# Antibody loop replacements against a bacterial DUF4258 protein

The antibody Fv covered a surface of a bacterial DUF4258 domain-containing protein made of a short helix, an exposed strand and neighboring loops rich in basic residues. All structures and binding outcomes here were computed by a structure prediction model, and none was measured.

Target sequence: MIYVWELEDALRDCEIIENYPDDPRGASCLVLGFCGPKPIHAVCAIKADPEELLLITVYDPSERPDKWTENYRKRR

Starting antibody: VH: EVQLVQSGAEVKKPGESLRISCKGSGYSFTYDYIEWVRQMPGKGLEWMGDIYLRNSGTTYSPSFQGHVTISADKSISTAYLQWSSLKASDTAMYYCARLSVMTGRKFDYWGQGTLVTVSS VL: DIVMTQTPLSLPVTPGEPASISCKSSQSLYDEVVDDNLVTWYLQKPGQSPQLLIYWASKRASGVPDRFSGSGSGTDFTLKISRVEAEDVGVYYCQNALITPLTFGQGTKLEIK

In silico complex, binder last:
Amino acid sequence: MIYVWELEDALRDCEIIENYPDDPRGASCLVLGFCGPKPIHAVCAIKADPEELLLITVYDPSERPDKWTENYRKRR
Amino acid sequence: EVQLVQSGAEVKKPGESLRISCKGSGYSFTYDYIEWVRQMPGKGLEWMGDIYLRNSGTTYSPSFQGHVTISADKSISTAYLQWSSLKASDTAMYYCARLSVMTGRKFDYWGQGTLVTVSS
Amino acid sequence: DIVMTQTPLSLPVTPGEPASISCKSSQSLYDEVVDDNLVTWYLQKPGQSPQLLIYWASKRASGVPDRFSGSGSGTDFTLKISRVEAEDVGVYYCQNALITPLTFGQGTKLEIK
């Protein structure tokens, strides 16, 4: 479960870890941020107004340790 | 608890306008889409389109583009589905549903439906 | 537009027996970003709004019994009920959750025979 305040906290100082310029849903990127120790991944539209946050999918990568390295930046 | 409450059943004549509503409560809808789904009598579910409540951005199924208007008033967490001129073929049950990017992009909460009957 | 094709369209089942519903998409529903298939299954019981059963091809929604399972990848997906109960009657829909339009399959009517 990810609450809105956790997401917004994580996005204040987040890092782009992957880019998907050919995403059929529109050009997108994957960002990593943290709310305390909790990692949060967000899939975001790149072409959105920089001041308008357009989210496609949000999830906690620590719930999928078979798919993500321990620092949540690289796929296994 | 999250609820989507739709406006009541409508009996209309061809050519009349109509706006039906879907009000969300019990949750923050900040990053939510409200989805509209038609079900004609005895038929399956048809995705009509959605609206992103944060910016009122809409997406329409090609089958419904130009035939309906989707809008919202985010100050009251309410989405609308509107026809400028109803046809008998618009007779159907209309559902709204929530799609949340936070919970895996699924229609996890559905309204109770609004039955629209268009007959002469 | 992604076309979702369900088979069978009608599924009479004896209580206690298994049921299986196929859903095929015209394009892959694999999302490489989340590394999963964005397919959702719903049940619409008679006279009710649809209710969520399965999302991301195989994840059960909260409160959904263990007898429901989803599987598949790419373009081929399956919903299974290990032991059908009378309360399972209704119409089952798969849905493309990857890209708009978020199209549904035609529905599979499950009935007790």
């Amino acid at each position: 479960m990810i609450y809105v305040w956790e997401l917004e906290d994580a996005l204040r100082d987040c890092e782009i870890i992957e880019n998907y310029p050919d995403d059929p849903r529109g050009a997108s990127c994957l960002v990593l941020g943290f709310c305390g120790p909790k990692p949060i991944h967000a899939v975001c539209a790149i072409k959105a107004d920089p001041e308008e946050l357009l989210l496609i999918t949000v999830y906690d990568p620590s719930e999928r340790p078979d798919k993500w390295t321990e620092n949540y930046r690289k796929r296994r | 608890e999250v609820q989507l409450v739709q406006s009541g059943a409508e009996v209309k004549k061809p050519g009349e306008s109509l706006r039906i509503s879907c009000k969300g409560s019990g949750y923050s809808f900040t990053y939510d889409y409200i989805e509209w789904v038609r079900q004609m009598p005895g038929k399956g579910l048809e995705w009509m389109g959605d609206i992103y409540l944060r910016n009122s951005g809409t997406t329409y199924s090609p089958s419904f583009q130009g035939h309906v208007t989707i809008s919202a008033d985010k100050s009251i967490s309410t989405a609308y589905l509107q026809w400028s001129s109803l046809k008998a073929s618009d007779t159907a049950m209309y559902y709204c549903a929530r799609l949340s990017v936070m919970t895996g992009r699924k229609f996890d909460y559905w309204g109770q439906g609004t039955l629209v009957t268009v007959s002469s | 537009d992604i076309v979702m094709t369900q088979t069978p369209l009608s599924l009479p089942v004896t209580p206690g027996e298994p049921a299986s519903i196929s859903c095929k998409s015209s394009q892959s529903l694999y999302d490489e970003v989340v590394d999963d298939n964005l397919v959702t299954w719903y049940l619409q019981k008679p006279g009710q709004s649809p209710q969520l059963l399965i999302y991301w091809a195989s994840k059960r929604a909260s409160g959904v019994p263990d007898r429901f399972s989803g599987s598949g990848s790419g373009t081929d997906f399956t919903l299974k009920i290990s032991r059908v109960e009378a309360e399972d009657v209704g119409v089952y829909y798969c849905q493309n959750a990857l890209i708009t339009p978020l199209t549904f399959g035609q529905g599979t009517k499950l009935e007790i025979k």

Numbering is sequential along each chain, with no antibody scheme applied. Antibody residues are labelled heavy-chain or light-chain, and unlabelled residues belong to the target. Each step was made on the running best and compared with it.

## Step 1: aspartate in place of heavy-chain Tyr31, leucine in place of light-chain Ile99

The tyrosine lay against Val4, Leu7, Glu8 and Leu55 and hydrogen-bonded to Glu8, while the isoleucine touched Pro24 and Arg25. Predicted affinity fell, and the starting design stayed. Leucine kept the isoleucine's contacts, but aspartate lost the ring's packing and put negative charge near Glu8, making it the likelier cause.

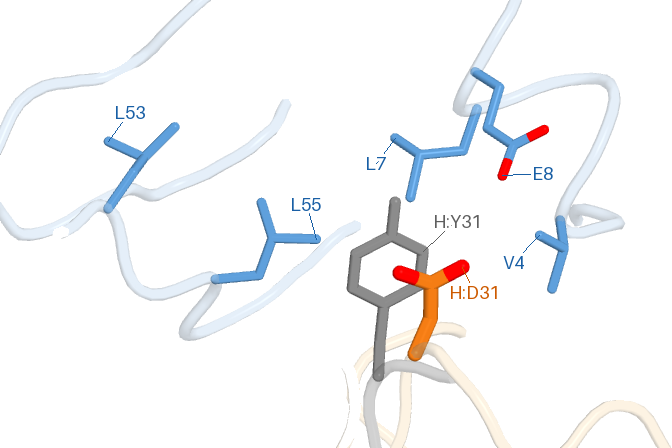
Aspartate (orange) in place of heavy-chain Tyr31 (gray), with target Val4, Leu7, Glu8 and Leu55 in blue. Each close-up shows one of several predicted models, with close polar atoms joined by dashes; the description keeps to bonds found in a majority of the models.

## Step 2: serine in place of light-chain Asp31

This aspartate formed a salt bridge with Arg25. Its replacement was computed to be strongly unfavorable and was dropped. The complex could no longer be placed reliably, suggesting that the charge pair helped anchor the light chain.

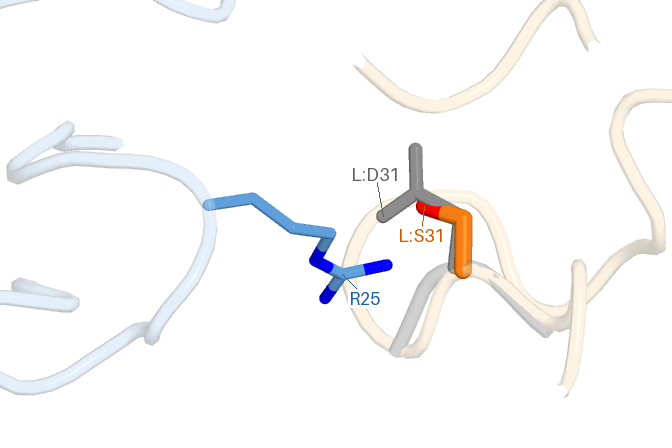
Serine in place of light-chain Asp31, with Arg25.

## Step 3: serine in place of heavy-chain Gly57, glutamate in place of light-chain Asp36

The glycine had no consistent target contact, and the aspartate paired with Arg64. Predicted affinity rose, making this the running best. Serine hydrogen-bonded to Lys47 and Glu52, while the longer glutamate kept the salt bridge and also lay along Arg64. Heavy-chain Tyr33 gained a hydrogen bond to the Leu55 backbone. Either replacement could have helped.

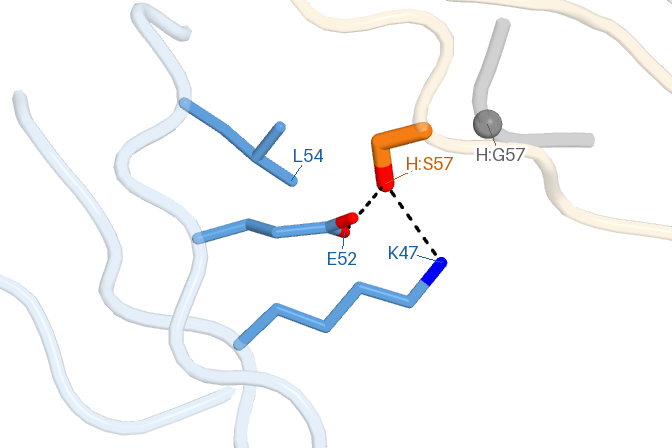
Serine in place of heavy-chain Gly57, with Lys47, Glu52 and Leu54.

## Step 4: alanine in place of heavy-chain Thr58

The threonine's backbone hydrogen-bonded to Lys47. With alanine, predicted affinity fell, so threonine stayed. Both this position and heavy-chain Ser57 lost their bonds to Lys47. Alanine offers the same backbone groups, so the threonine side chain probably helped shape the loop.

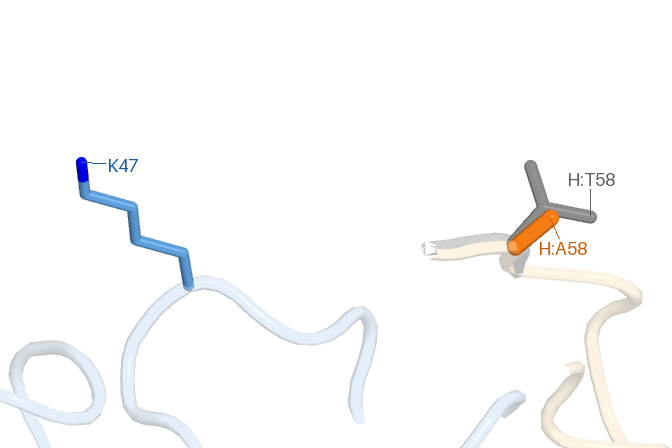
Alanine in place of heavy-chain Thr58, with Lys47.

## Step 5: aspartate in place of heavy-chain Thr30

The threonine only grazed Glu8. Predicted affinity held level, and the replacement was not kept. Aspartate brought like charge near Glu8, while heavy-chain Thr59 gained a hydrogen bond to Lys47. Repulsion may have been weak at this peripheral position, or offset elsewhere.

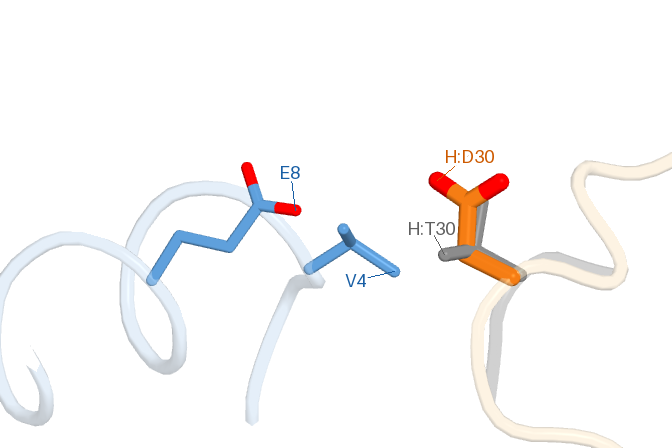
Aspartate in place of heavy-chain Thr30, with Val4 and Glu8.

## Step 6: asparagine in place of heavy-chain Arg105, leucine in place of light-chain Asp31

The arginine rested on Ile56 and hydrogen-bonded to its backbone, and the aspartate paired with Arg25. Predicted affinity fell sharply, and both replacements were discarded. Asparagine kept the backbone bond and added one to Thr57. Leucine touched Arg25 but could not complement its charge, a likely cause given step 2.

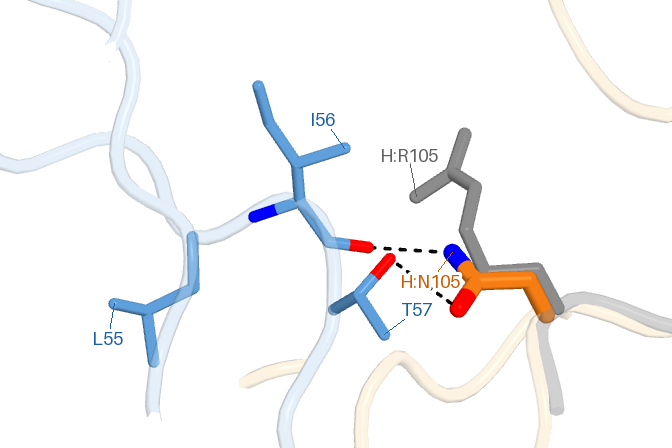
Asparagine in place of heavy-chain Arg105, with Leu55, Ile56 and Thr57.

## Step 7: isoleucine in place of light-chain Val33

The valine sat against Tyr20 and Val43, with its backbone bonded to Arg75. The replacement was computed to be favorable and joined the running best. Isoleucine kept those contacts and reached Leu30, a contact valine had lost in step 3. Its extra carbon probably filled this hydrophobic pocket better, and neighboring loop residues gained contacts with Tyr20 and Lys67.

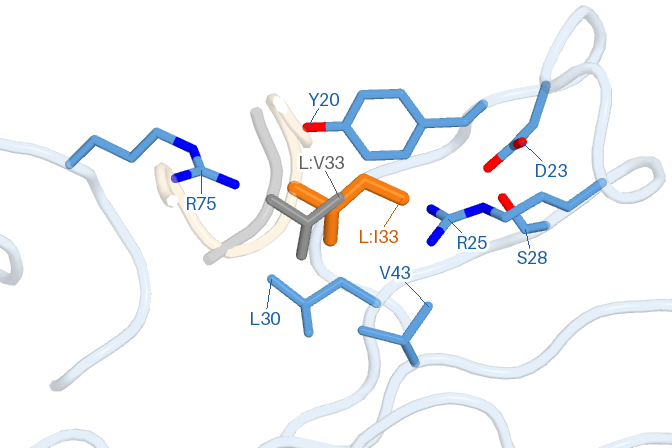
Isoleucine in place of light-chain Val33, with Tyr20, Leu30, Val43 and Arg75.

## Step 8: glycine in place of heavy-chain Ser57

This reversion removed the hydroxyl bonded to Lys47 and Glu52. Predicted affinity fell, so serine stayed. Glycine made no lasting contact, and heavy-chain Asn55 and heavy-chain Thr58 lost their bonds to Leu53 and Lys47. Tested alone, serine proved useful to the prediction, probably by organizing the loop's polar contacts.

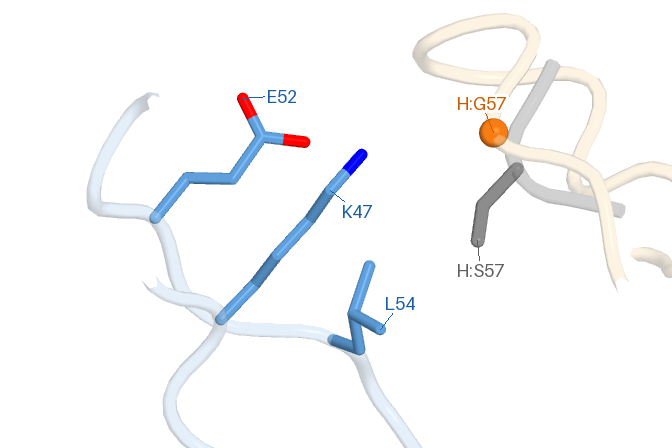
Glycine in place of heavy-chain Ser57, with Lys47, Glu52 and Leu54.

## Step 9: lysine in place of heavy-chain Tyr52, tyrosine in place of heavy-chain Ser57

The original tyrosine covered Leu54 and bonded to the Leu55 backbone, while serine bridged Lys47 and Glu52. The pair was computed to be highly unfavorable and was rejected. Lysine scarcely reached the leucines, and the new tyrosine touched Leu54 without serine's bonds. Neighboring hydrogen bonds vanished too, suggesting that one or both replacements disturbed the loop's fit.

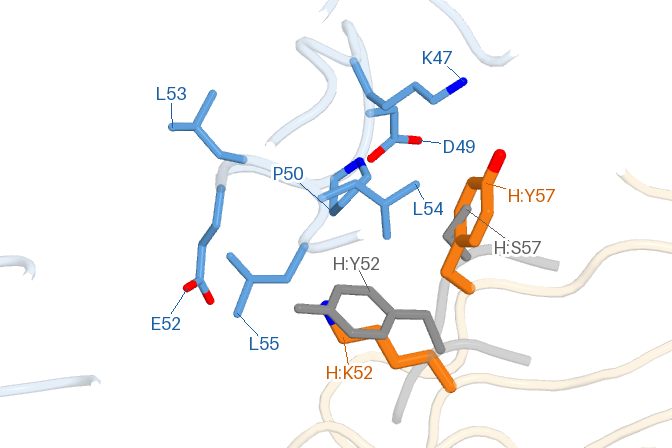
Lysine in place of heavy-chain Tyr52 and tyrosine in place of heavy-chain Ser57, with Lys47, Glu52, Leu54 and Leu55.

## Step 10: tyrosine in place of light-chain Asp35

The aspartate held Lys67 through a salt bridge and a backbone hydrogen bond. The replacement was computed to be neutral and was left out. Tyrosine lay against Lys67 and Arg75 and hydrogen-bonded to Arg75, while nearby residues lost packing on Tyr20, Val43 and Thr57. Gains and losses apparently balanced.

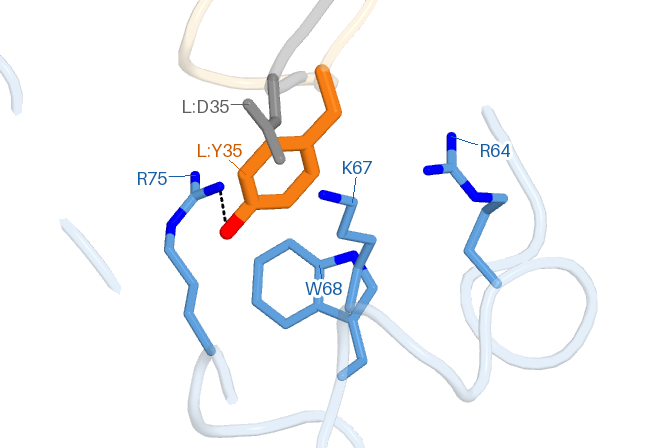
Tyrosine in place of light-chain Asp35, with Arg64, Lys67 and Arg75.

## Step 11: aspartate in place of heavy-chain Ser28, valine in place of light-chain Ile99

The serine brushed Val4, and the isoleucine touched Pro24 and Arg25. Predicted affinity rose, and both replacements were carried forward. Aspartate sat more closely against Val4 and valine kept the isoleucine's partners, although the light chain lost some bonding to Lys67. These contacts did not clearly explain the gain, and neither replacement was tested alone.

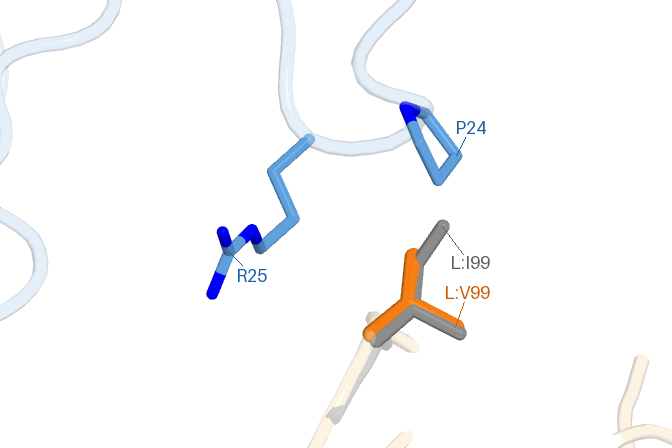
Valine in place of light-chain Ile99, with Pro24 and Arg25.

## Step 12: aspartate in place of heavy-chain Thr103, proline in place of light-chain Val34

The threonine had no regular partner, whereas the valine lay on Thr57 and Tyr59 with its backbone bonded to Arg64. Predicted affinity fell, leaving the running best unchanged. Aspartate found no partner either, and proline lost the valine's packing and bond. Its ring restricts the backbone and may have reshaped the loop.

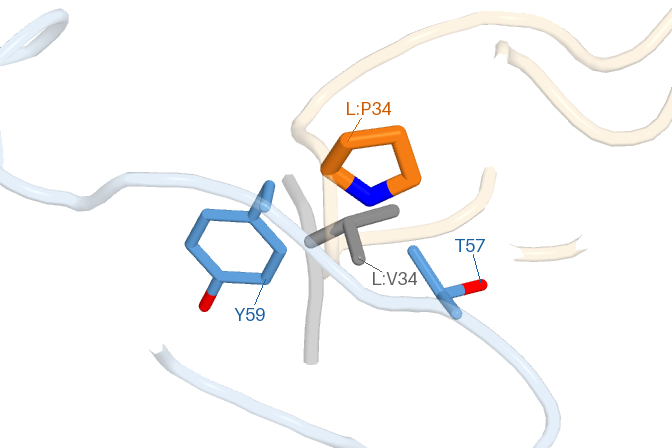
Proline in place of light-chain Val34, with Thr57 and Tyr59.

## Step 13: leucine in place of heavy-chain Met102, isoleucine in place of light-chain Leu38

The methionine nestled among Ile2, Val4, Leu7 and Val58, and the original leucine skimmed Arg25. Predicted affinity was essentially unchanged, and neither replacement was adopted. The new leucine met the same hydrophobic residues, while isoleucine made no consistent contact. The pocket seemed to accept either similarly sized nonpolar side chain.

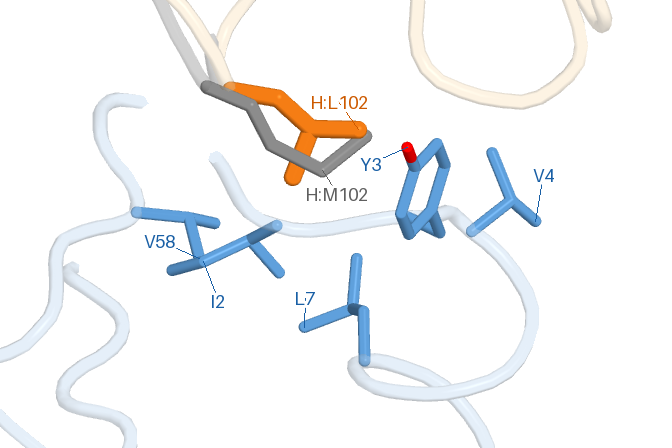
Leucine in place of heavy-chain Met102, with Ile2, Val4, Leu7 and Val58.

## Step 14: prolines in place of light-chain Glu32 and Val34

The glutamate leaned on Tyr20, and the valine engaged Thr57, Tyr59 and Arg64. This combination was computed to be unfavorable and was set aside. The prolines only grazed Arg75 and Lys67, respectively. As in step 12, the loop probably could not keep its fit with proline at light-chain position 34, though that replacement was never isolated.

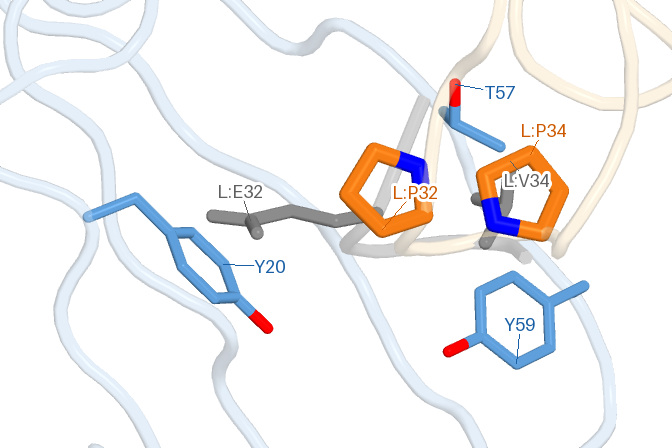
Prolines in place of light-chain Glu32 and Val34, with Tyr20, Thr57 and Tyr59.

## Step 15: tryptophan in place of heavy-chain Tyr52, glutamate in place of light-chain Asp35

The tyrosine covered Leu54 and bonded to the Leu55 backbone, and the aspartate paired with Lys67. Predicted affinity stayed about level, so the running best stood. Tryptophan covered both leucines but lost the hydrogen bond, while glutamate paired with Lys67 and Arg75. Preserving aromatic and acidic character probably limited the effect.

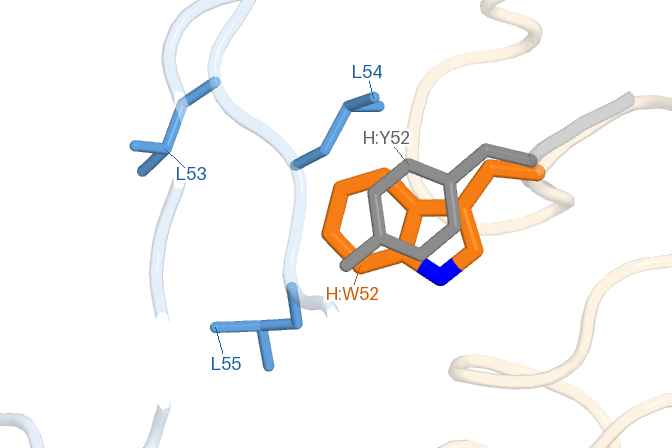
Tryptophan in place of heavy-chain Tyr52, with Leu53, Leu54 and Leu55.

## Step 16: phenylalanine in place of heavy-chain Val101, isoleucine in place of light-chain Val34

The heavy-chain valine touched Leu55, Ile56 and Val58, pairing backbone to backbone with Val58. The light-chain valine engaged Thr57, Tyr59 and Arg64. Predicted affinity fell steeply, and neither replacement was kept. Both new residues retained the old contacts, and phenylalanine added Thr57. However, heavy-chain Tyr33, heavy-chain Tyr52 and heavy-chain Asn55 lost their bonds to the strand's backbone, so the bulky ring may have wedged the heavy chain away.

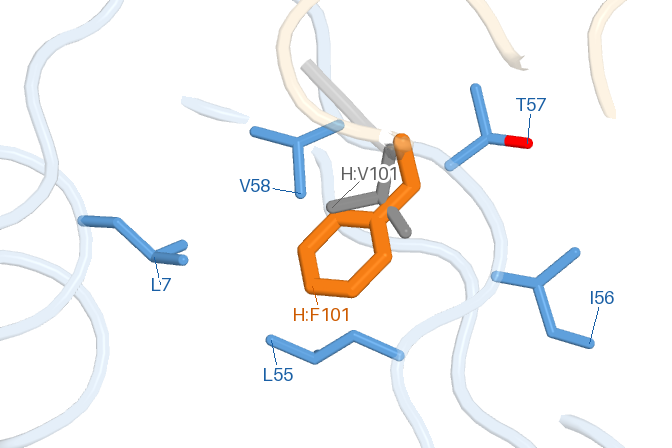
Phenylalanine in place of heavy-chain Val101, with Leu55, Ile56, Thr57 and Val58.

## The resulting design

The best design came from step 11. It carried heavy-chain Asp28 and heavy-chain Ser57, along with light-chain Ile33, light-chain Glu36 and light-chain Val99. Its predicted affinity was far above the start's, and its interface was modelled confidently.

Final antibody: VH: EVQLVQSGAEVKKPGESLRISCKGSGYDFTYDYIEWVRQMPGKGLEWMGDIYLRNSSTTYSPSFQGHVTISADKSISTAYLQWSSLKASDTAMYYCARLSVMTGRKFDYWGQGTLVTVSS VL: DIVMTQTPLSLPVTPGEPASISCKSSQSLYDEIVDENLVTWYLQKPGQSPQLLIYWASKRASGVPDRFSGSGSGTDFTLKISRVEAEDVGVYYCQNALVTPLTFGQGTKLEIK

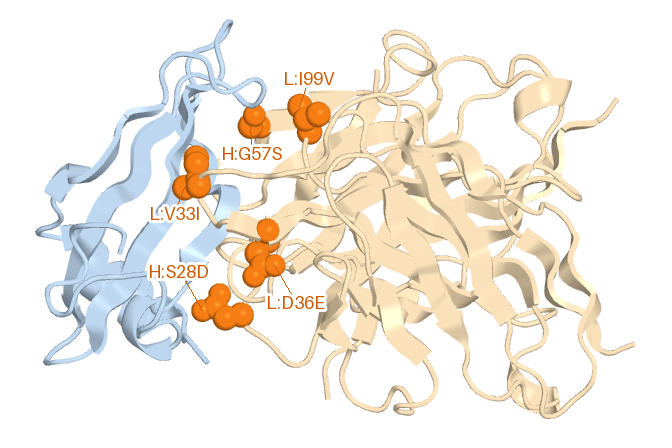
The final complex, with the target pale blue, the antibody pale orange and side chains differing from the start as orange spheres.

## What this target wanted from a binder

The predictions favored hydrogen bonds along the backbone from Leu53 to Val58, with compact valine at heavy-chain 101 and an aromatic ring over Leu54 at heavy-chain 52. The helix's hydrophobic face suited tyrosine at heavy-chain 31 and methionine or leucine at heavy-chain 102. Lys47 and Glu52 were best met by small, polar heavy-chain Ser57, supported by heavy-chain Thr58.

On the light chain, the predictions favored aspartate at 31 for Arg25, an acid at 36 for Arg64, and isoleucine at 33 for the Tyr20, Leu30 and Val43 pocket. Light-chain 35 was more permissive.

The clearest thing to avoid was removing the charge opposite Arg25. Aspartate at heavy-chain 31, lysine at heavy-chain 52, bulk at heavy-chain 57 or 101, and proline at light-chain 34 also accompanied lower predicted affinity, although each was tried only alongside another replacement.